# Side-chain swaps in an antibody Fv against EutL

The target was the circularly permuted BMC domain of EutL, a microcompartment shell protein from Clostridium perfringens: GFVSANEDDSICYYAQCVSRTGSYLSKTAGIREGEALAYLVAPPLEAMYALDAALKAADVEMCEFFAPPTETNFAGALLTGSQSACKAACDAFAEAVQSVASNPLGF

The starting antibody Fv was: VH: EVQLVQSGAEVKKPGSSVKVSCKASGGTSIAYSISWVRQAPGQGLEWMGGIIPVLEETNYAQKFQGRVTITADESTSTAYMELSSLRSEDTAVYYCARSLFIPFAALSSWGQGTLVTVSS VL: NFMLTQPHSVSESPGKTVTISCTRSSGSITLSNVYWYQQRPGSAPTTVIYRNNERPSGVPDRFSGSIDSSSNSASLTISGLKTEDEADYYCQSEDFLKEHSVFGGGTKLTVL

The predicted pose of the binder on its target:
């Protein structure tokens, strides 16, 4: 589910991994059958920073990117790779959002 | 442009169940969610819940927890809402609507609605 | 959970401006987004405002939204009222952590 990245709950994010994909996702999203999917969502600035971190941390490819602004005021992406790579991407994304939310001085 | 087409009107007896379908066409992104909203005659809109189909993750309003089941079939681009133990108060138009990422936020495309009448 | 309270009805003359309020009962309205929907009789709702004050493509710029944090409320403002604006209007907002959404009770706008 959605997770708060800061004390006043003003920054929330969502990072989930689908550990196995079927032939439908393969055709629709360009994902090899059996590969995993990382579903990554955060507010615009946090998402841009955290997506970069996720792409650097794991051997994953971007299936789809949702650039801000969006209807929900979230940005995000769908990434694909091995199950372990997508898990690593989700973990890196979450850590990066939390880092930015807790320590805004670097921005 | 995404179009959402719902199944036709239904008349049900109290205590039975209804399953309404919502088929999406024209969309290409798997990041969209489907939300379900109902409207009793002369009443306002009421959020029931929704689904993130690619994750098979559902969210339900407390009022409907235990009576509603929302599912999706990605291969047919169709979501379903099933409401059980129907009462006369469940008589309403049931809408599906689409949202980016999560089903409890902005609703951008709406189905035409499905009238469900619960009467003896 | 929270409630969103709207006036039951508002009315105003063509060419004038109307404001419809939407007050959140608990939790800060600034921690969520507010969305506005228009529903004409016999029709499905359509979105007229998302993210507090943004208009979807095709919605006239006479529709605007705002947030007032001090009163914990949102407003839909319609200027230059036209008879075609006569409809029911609903606000909606969410709680991201509880993964839950709420509609206001709705406001019937009559253009006299």

The site centered on a target sheet bearing Tyr14, Tyr39, Val41 and Phe66, bordered by the target's N-terminal segment, a helix around Tyr24 and a loop from Pro69 to Phe74. The heavy chain covered the helix and much of the sheet, while both chains met the N-terminus and loop.

Numbering is sequential along each chain. All structures, and every gain, loss or tie, were computed rather than measured.

## Heavy-chain phenylalanine 101 to proline

Our model estimated that this swap did not change binding. Phenylalanine had lain against target Tyr39, Val41, Phe66 and Phe74 through Gly76. Proline kept only the Phe66 contact and a backbone hydrogen bond to Tyr39, leaving the tie unexplained. The parent sequence, which changed only when a mutant outranked it, stayed in place.

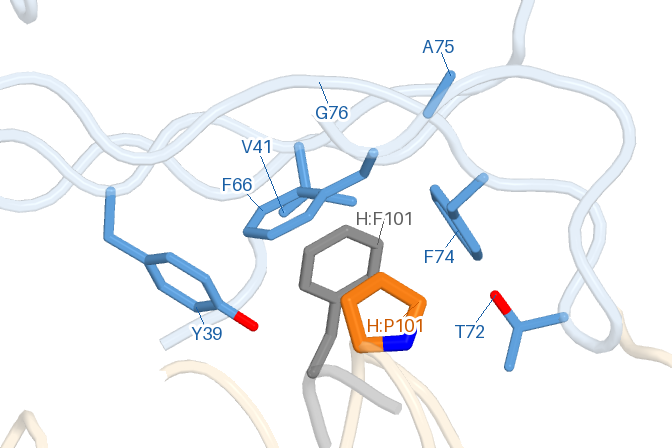
Heavy-chain phenylalanine 101 (gray) to proline (orange), with target Tyr39, Val41, Phe66 and Phe74 in blue. In every panel, a dashed line is a polar contact in that particular model; the description keeps to bonds found in a majority of the models.

## Light-chain glutamate 99 to methionine

Relative to the parent sequence, methionine seemed to leave predicted complex formation unaffected. Glutamate had touched target Gly1 and hydrogen-bonded to the Phe2 backbone. Methionine lost that bond but rested against Gly1, Phe2 and Tyr14, which may have compensated.

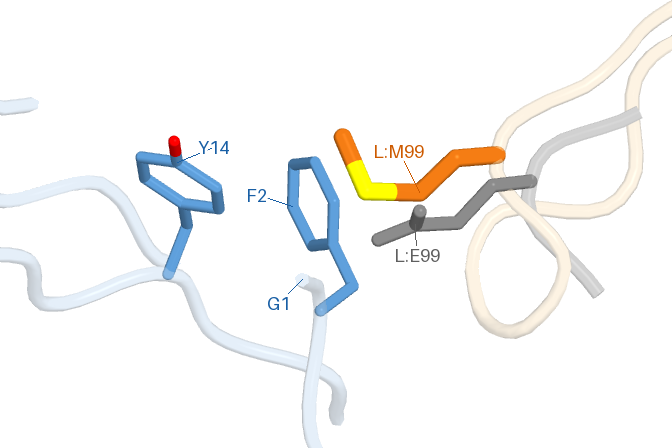
Light-chain glutamate 99 to methionine, with target Gly1, Phe2 and Tyr14.

## Light-chain leucine 31 to isoleucine

Judged against the parent sequence, this mutant's modelled hold was neither firmer nor looser. Contact moved from target Ser10 to Asp9, suggesting that either isomer could cover this loop.

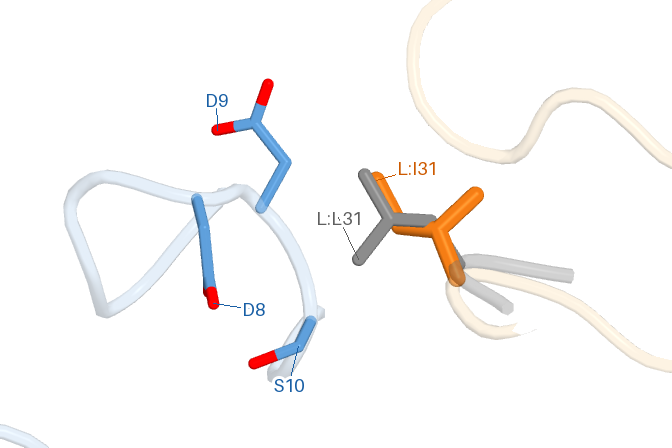
Light-chain leucine 31 to isoleucine, with target Asp8, Asp9 and Ser10.

## Heavy-chain serine 29 to leucine

With leucine here, predicted binding went down. Serine had hydrogen-bonded to target Glu64 and touched Phe66, whereas leucine found no lasting partner. A larger, nonpolar group probably suited the acidic neighbor poorly.

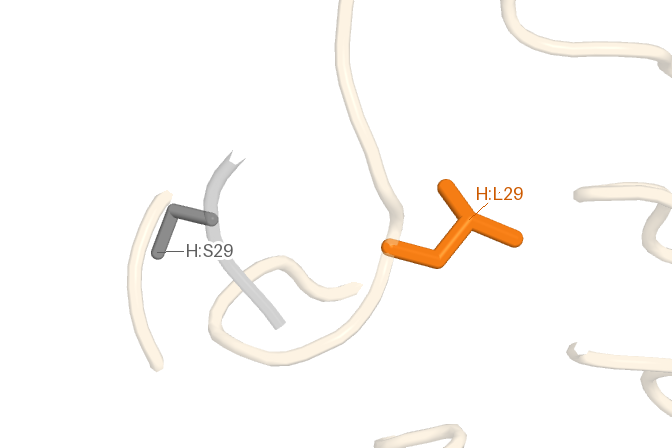
Heavy-chain serine 29 to leucine, with the old binder laid onto the new pose.

## Heavy-chain valine 54 and glutamate 57 to tryptophan, light-chain arginine 51 to histidine

By our model's estimate, these swaps together left binding unchanged. Heavy-chain Trp54 kept target Tyr39 and exchanged Leu25 for Leu37 and Leu78, while heavy-chain Trp57 touched target Tyr14 without the former hydrogen bond. Light-chain His51 reproduced arginine's contacts with target Thr70 through Asn73. The extra aromatic bulk brought no net benefit.

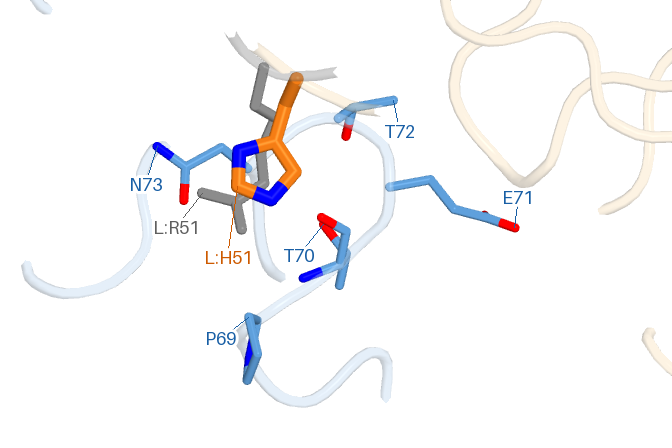
Light-chain arginine 51 to histidine, with target Pro69 through Asn73.

## Light-chain leucine 97 to tyrosine

Compared with the parent sequence, tyrosine was predicted to disfavor complex formation. Leucine had nestled among target Val3, Ser4, Asp9 and Cys12. Tyrosine made no stable contact, perhaps because its long, rigid ring did not fit there.

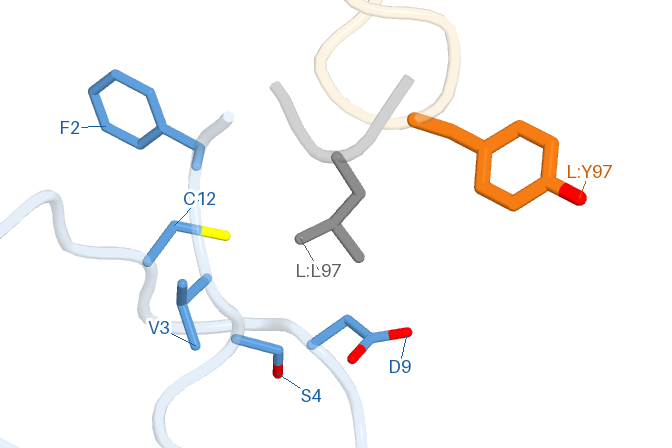
Light-chain leucine 97 to tyrosine, with target Val3, Ser4, Asp9 and Cys12.

## Light-chain leucine 31 to serine

This mutant's computed hold was looser than that of the parent sequence. Leucine had leaned on target Ser10, but serine only grazed Asp8 and Asp9. Since isoleucine had been tolerated, the position seemed to need nonpolar bulk despite its polar surroundings.

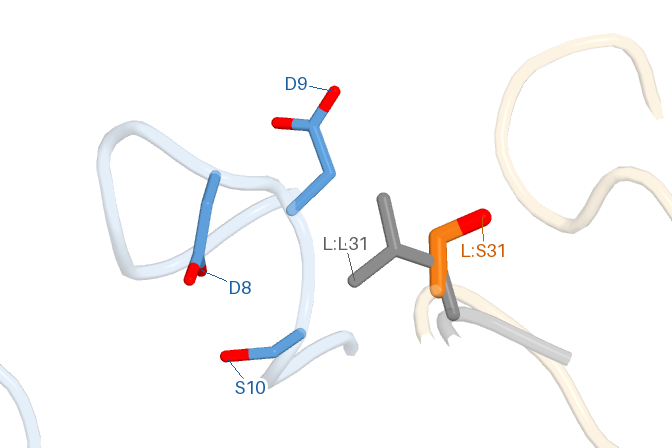
Light-chain leucine 31 to serine, with target Asp8, Asp9 and Ser10.

## Light-chain phenylalanine 96 to tyrosine

Predicted binding went up with this swap. The ring kept its contacts with target Cys12 and Phe74 and added Phe2. No hydrogen bond to the target appeared for the new hydroxyl, so fuller aromatic packing was the likelier cause. This mutant became the parent sequence.

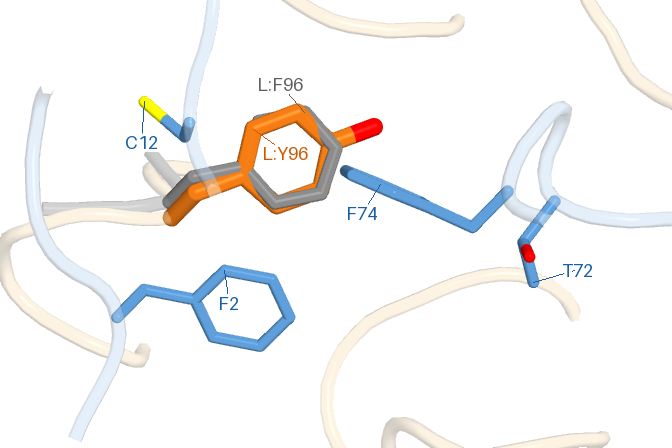
Light-chain phenylalanine 96 to tyrosine, with target Phe2, Cys12 and Phe74.

## Heavy-chain alanine 31 to histidine, light-chain asparagine 33 to glutamine and leucine 97 to isoleucine

Our model estimated no change in binding for this combination. Heavy-chain His31 left target Phe66 and hydrogen-bonded to Glu64 and the Thr28 and Ala29 backbones, while heavy-chain Ser29 lost its bond to target Glu64. Light-chain Gln33 traded a bond to the target Thr72 backbone for contact with Asn73, and light-chain Ile97 lost target Asp9. Gains and losses may have cancelled.

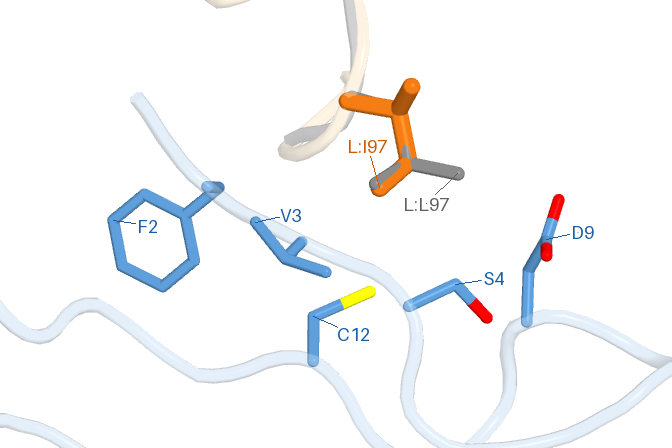
Light-chain leucine 97 to isoleucine, with target Val3, Ser4, Asp9 and Cys12.

## Heavy-chain leucine 100 to histidine

Relative to the parent sequence, histidine seemed to favor modelled complex formation slightly. It kept leucine's contact with target Phe66 but lost Thr70. Nearby, heavy-chain Phe101 gained target Gly76, and heavy-chain Pro103 replaced Phe104 against target Phe2, so the benefit may have come from the loop resettling. The swap was carried forward.

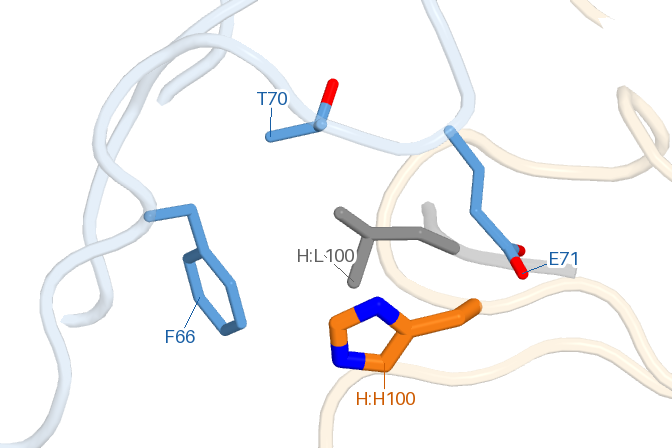
Heavy-chain leucine 100 to histidine, with target Phe66, Thr70 and Glu71.

## Heavy-chain alanine 106 to leucine

The mutant's predicted hold was about as firm as that of the parent sequence. Leucine pressed against target Glu71, which alanine had only brushed, but nonpolar contact with a charged residue probably offered little.

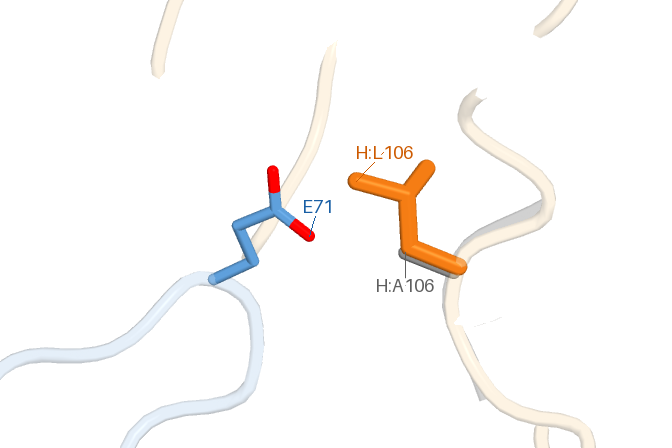
Heavy-chain alanine 106 to leucine, with target Glu71.

## Light-chain glutamate 99 to valine

With valine, computed binding went down. It still touched target Gly1 but lost glutamate's hydrogen bonds to the Gly1 and Phe2 backbones. Unlike methionine, it was apparently too short to compensate by reaching target Phe2 and Tyr14.

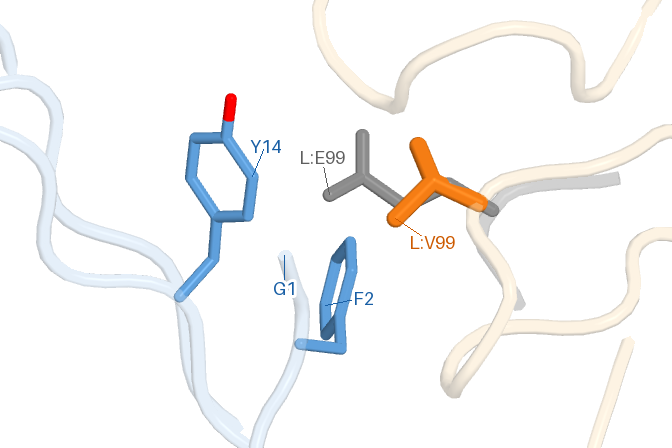
Light-chain glutamate 99 to valine, with target Gly1, Phe2 and Tyr14.

## Heavy-chain leucine 55 to glutamine

Our model estimated that glutamine did not alter binding. Leucine had touched target Tyr14, Gln16, Val18 and Tyr39, and glutamine kept only Val18. New contacts elsewhere, including heavy-chain Ile52 on target Tyr14, may have offset the loss.

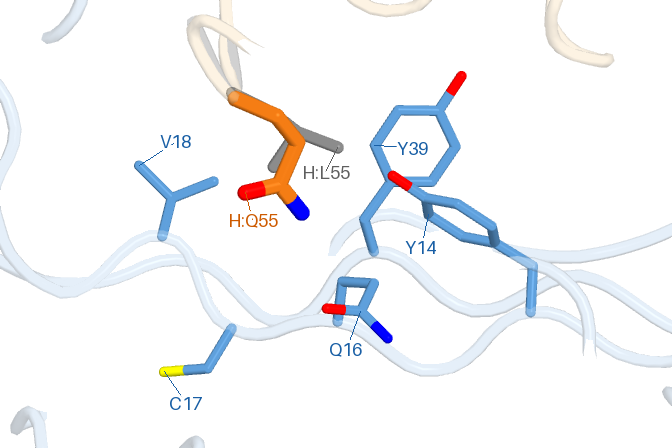
Heavy-chain leucine 55 to glutamine, with target Tyr14, Gln16, Val18 and Tyr39.

## Heavy-chain proline 103 to leucine, light-chain asparagine 33 to threonine and leucine 97 to valine

Against the parent sequence, these swaps seemed to leave predicted complex formation unaffected. Heavy-chain Leu103 kept target Phe2 and exchanged Tyr14 for Thr72 and Phe74. Light-chain Thr33 settled against target Asn73, while the shorter light-chain Val97 only skimmed target Phe2, Ser4 and Cys12. Their individual effects could not be separated.

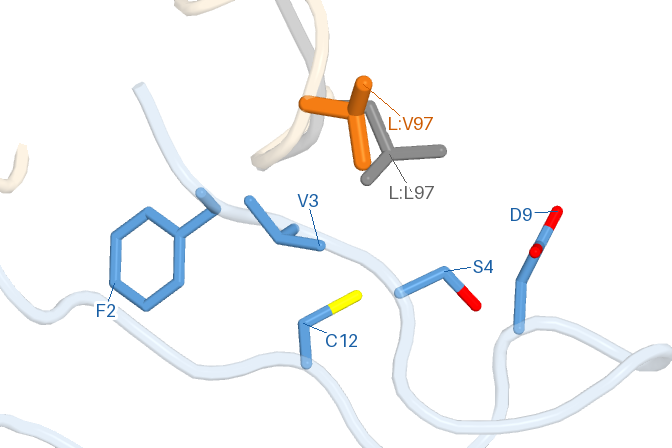
Light-chain leucine 97 to valine, with target Phe2, Val3, Ser4 and Cys12.

## Heavy-chain serine 29 to histidine and alanine 31 to isoleucine, light-chain arginine 51 to isoleucine

Judged against the parent sequence, this mutant's modelled hold was looser. Heavy-chain His29 preserved the bond to target Glu64, but heavy-chain Ile31 lost target Phe66. Light-chain Ile51 touched target Pro69 and Thr72, giving up Glu71, Asn73 and the hydrogen bond to the Thr70 backbone. Removing this polar loop's polar partner may have hurt, though no swap was tested alone.

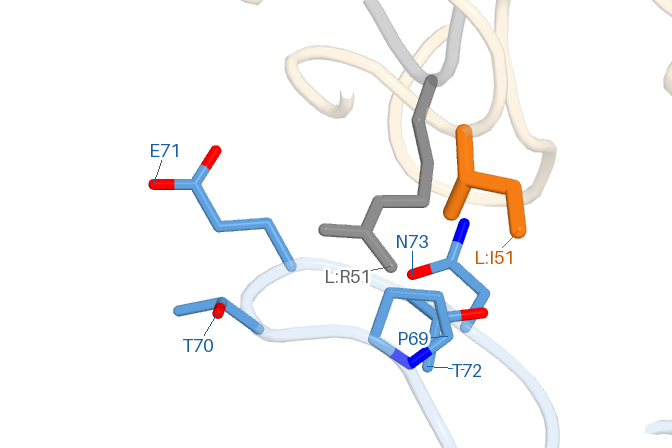
Light-chain arginine 51 to isoleucine, with target Pro69 through Asn73.

## Heavy-chain isoleucine 30 to serine, phenylalanine 101 to tyrosine and isoleucine 102 to tryptophan

With these swaps together, predicted binding went up, and all were kept. Heavy-chain Ser30 retained target Ala29 but lost Leu78. Heavy-chain Tyr101 kept only target Phe66 from phenylalanine's broad footprint. Heavy-chain Trp102 took over the backbone hydrogen bond to target Tyr39 and lay against Phe2, Tyr14 and Tyr39, leaving Val41, Thr72 and Phe74 to heavy-chain Pro103.

Heavy-chain Phe104 now covered much of the patch vacated by position 101. The loop appeared to have shifted to present more aromatic surface to the sheet, but no single swap could be credited.

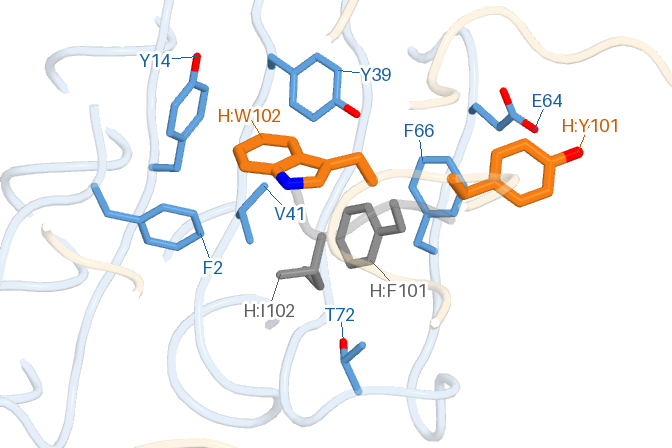
Heavy-chain phenylalanine 101 to tyrosine and isoleucine 102 to tryptophan, with target Phe2, Tyr14, Tyr39 and Phe66.

## The combined swaps

The best design carried light-chain Tyr96 and heavy-chain Ser30, His100, Tyr101 and Trp102. It ranked far above the start, with a confidently predicted interface.

Its sequence was: VH: EVQLVQSGAEVKKPGSSVKVSCKASGGTSSAYSISWVRQAPGQGLEWMGGIIPVLEETNYAQKFQGRVTITADESTSTAYMELSSLRSEDTAVYYCARSHYWPFAALSSWGQGTLVTVSS VL: NFMLTQPHSVSESPGKTVTISCTRSSGSITLSNVYWYQQRPGSAPTTVIYRNNERPSGVPDRFSGSIDSSSNSASLTISGLKTEDEADYYCQSEDYLKEHSVFGGGTKLTVL

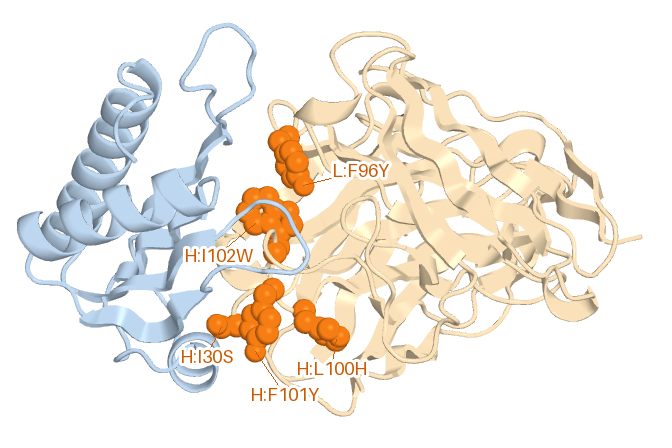
The whole final complex, with the target pale blue, the binder pale orange and side chains that differ from the start as orange spheres.

## What EutL wanted from a binder

The predictions favored aromatic side chains against the target's sheet and nearby phenylalanines. Heavy-chain positions 101 to 104 formed the center, with tyrosine on target Phe66, tryptophan among Phe2, Tyr14 and Tyr39, and proline and phenylalanine over Val41 and Phe74. Light-chain Tyr96, against target Phe2 and Phe74, gave the clearest predicted gain from a single swap, and heavy-chain His100 a slight one.

Around that center, they favored leucine or isoleucine at light-chain 31, an aliphatic residue at light-chain 97, and a long side chain such as glutamate or methionine at light-chain 99. Less certainly, they preferred a hydrogen-bond donor at light-chain 51, facing the target Thr70 backbone.

They argued against leucine at heavy-chain 29 and, in the light chain, serine at 31, tyrosine at 97 and valine at 99. Extra bulk at heavy-chain 54, 57 and 106 brought no predicted advantage.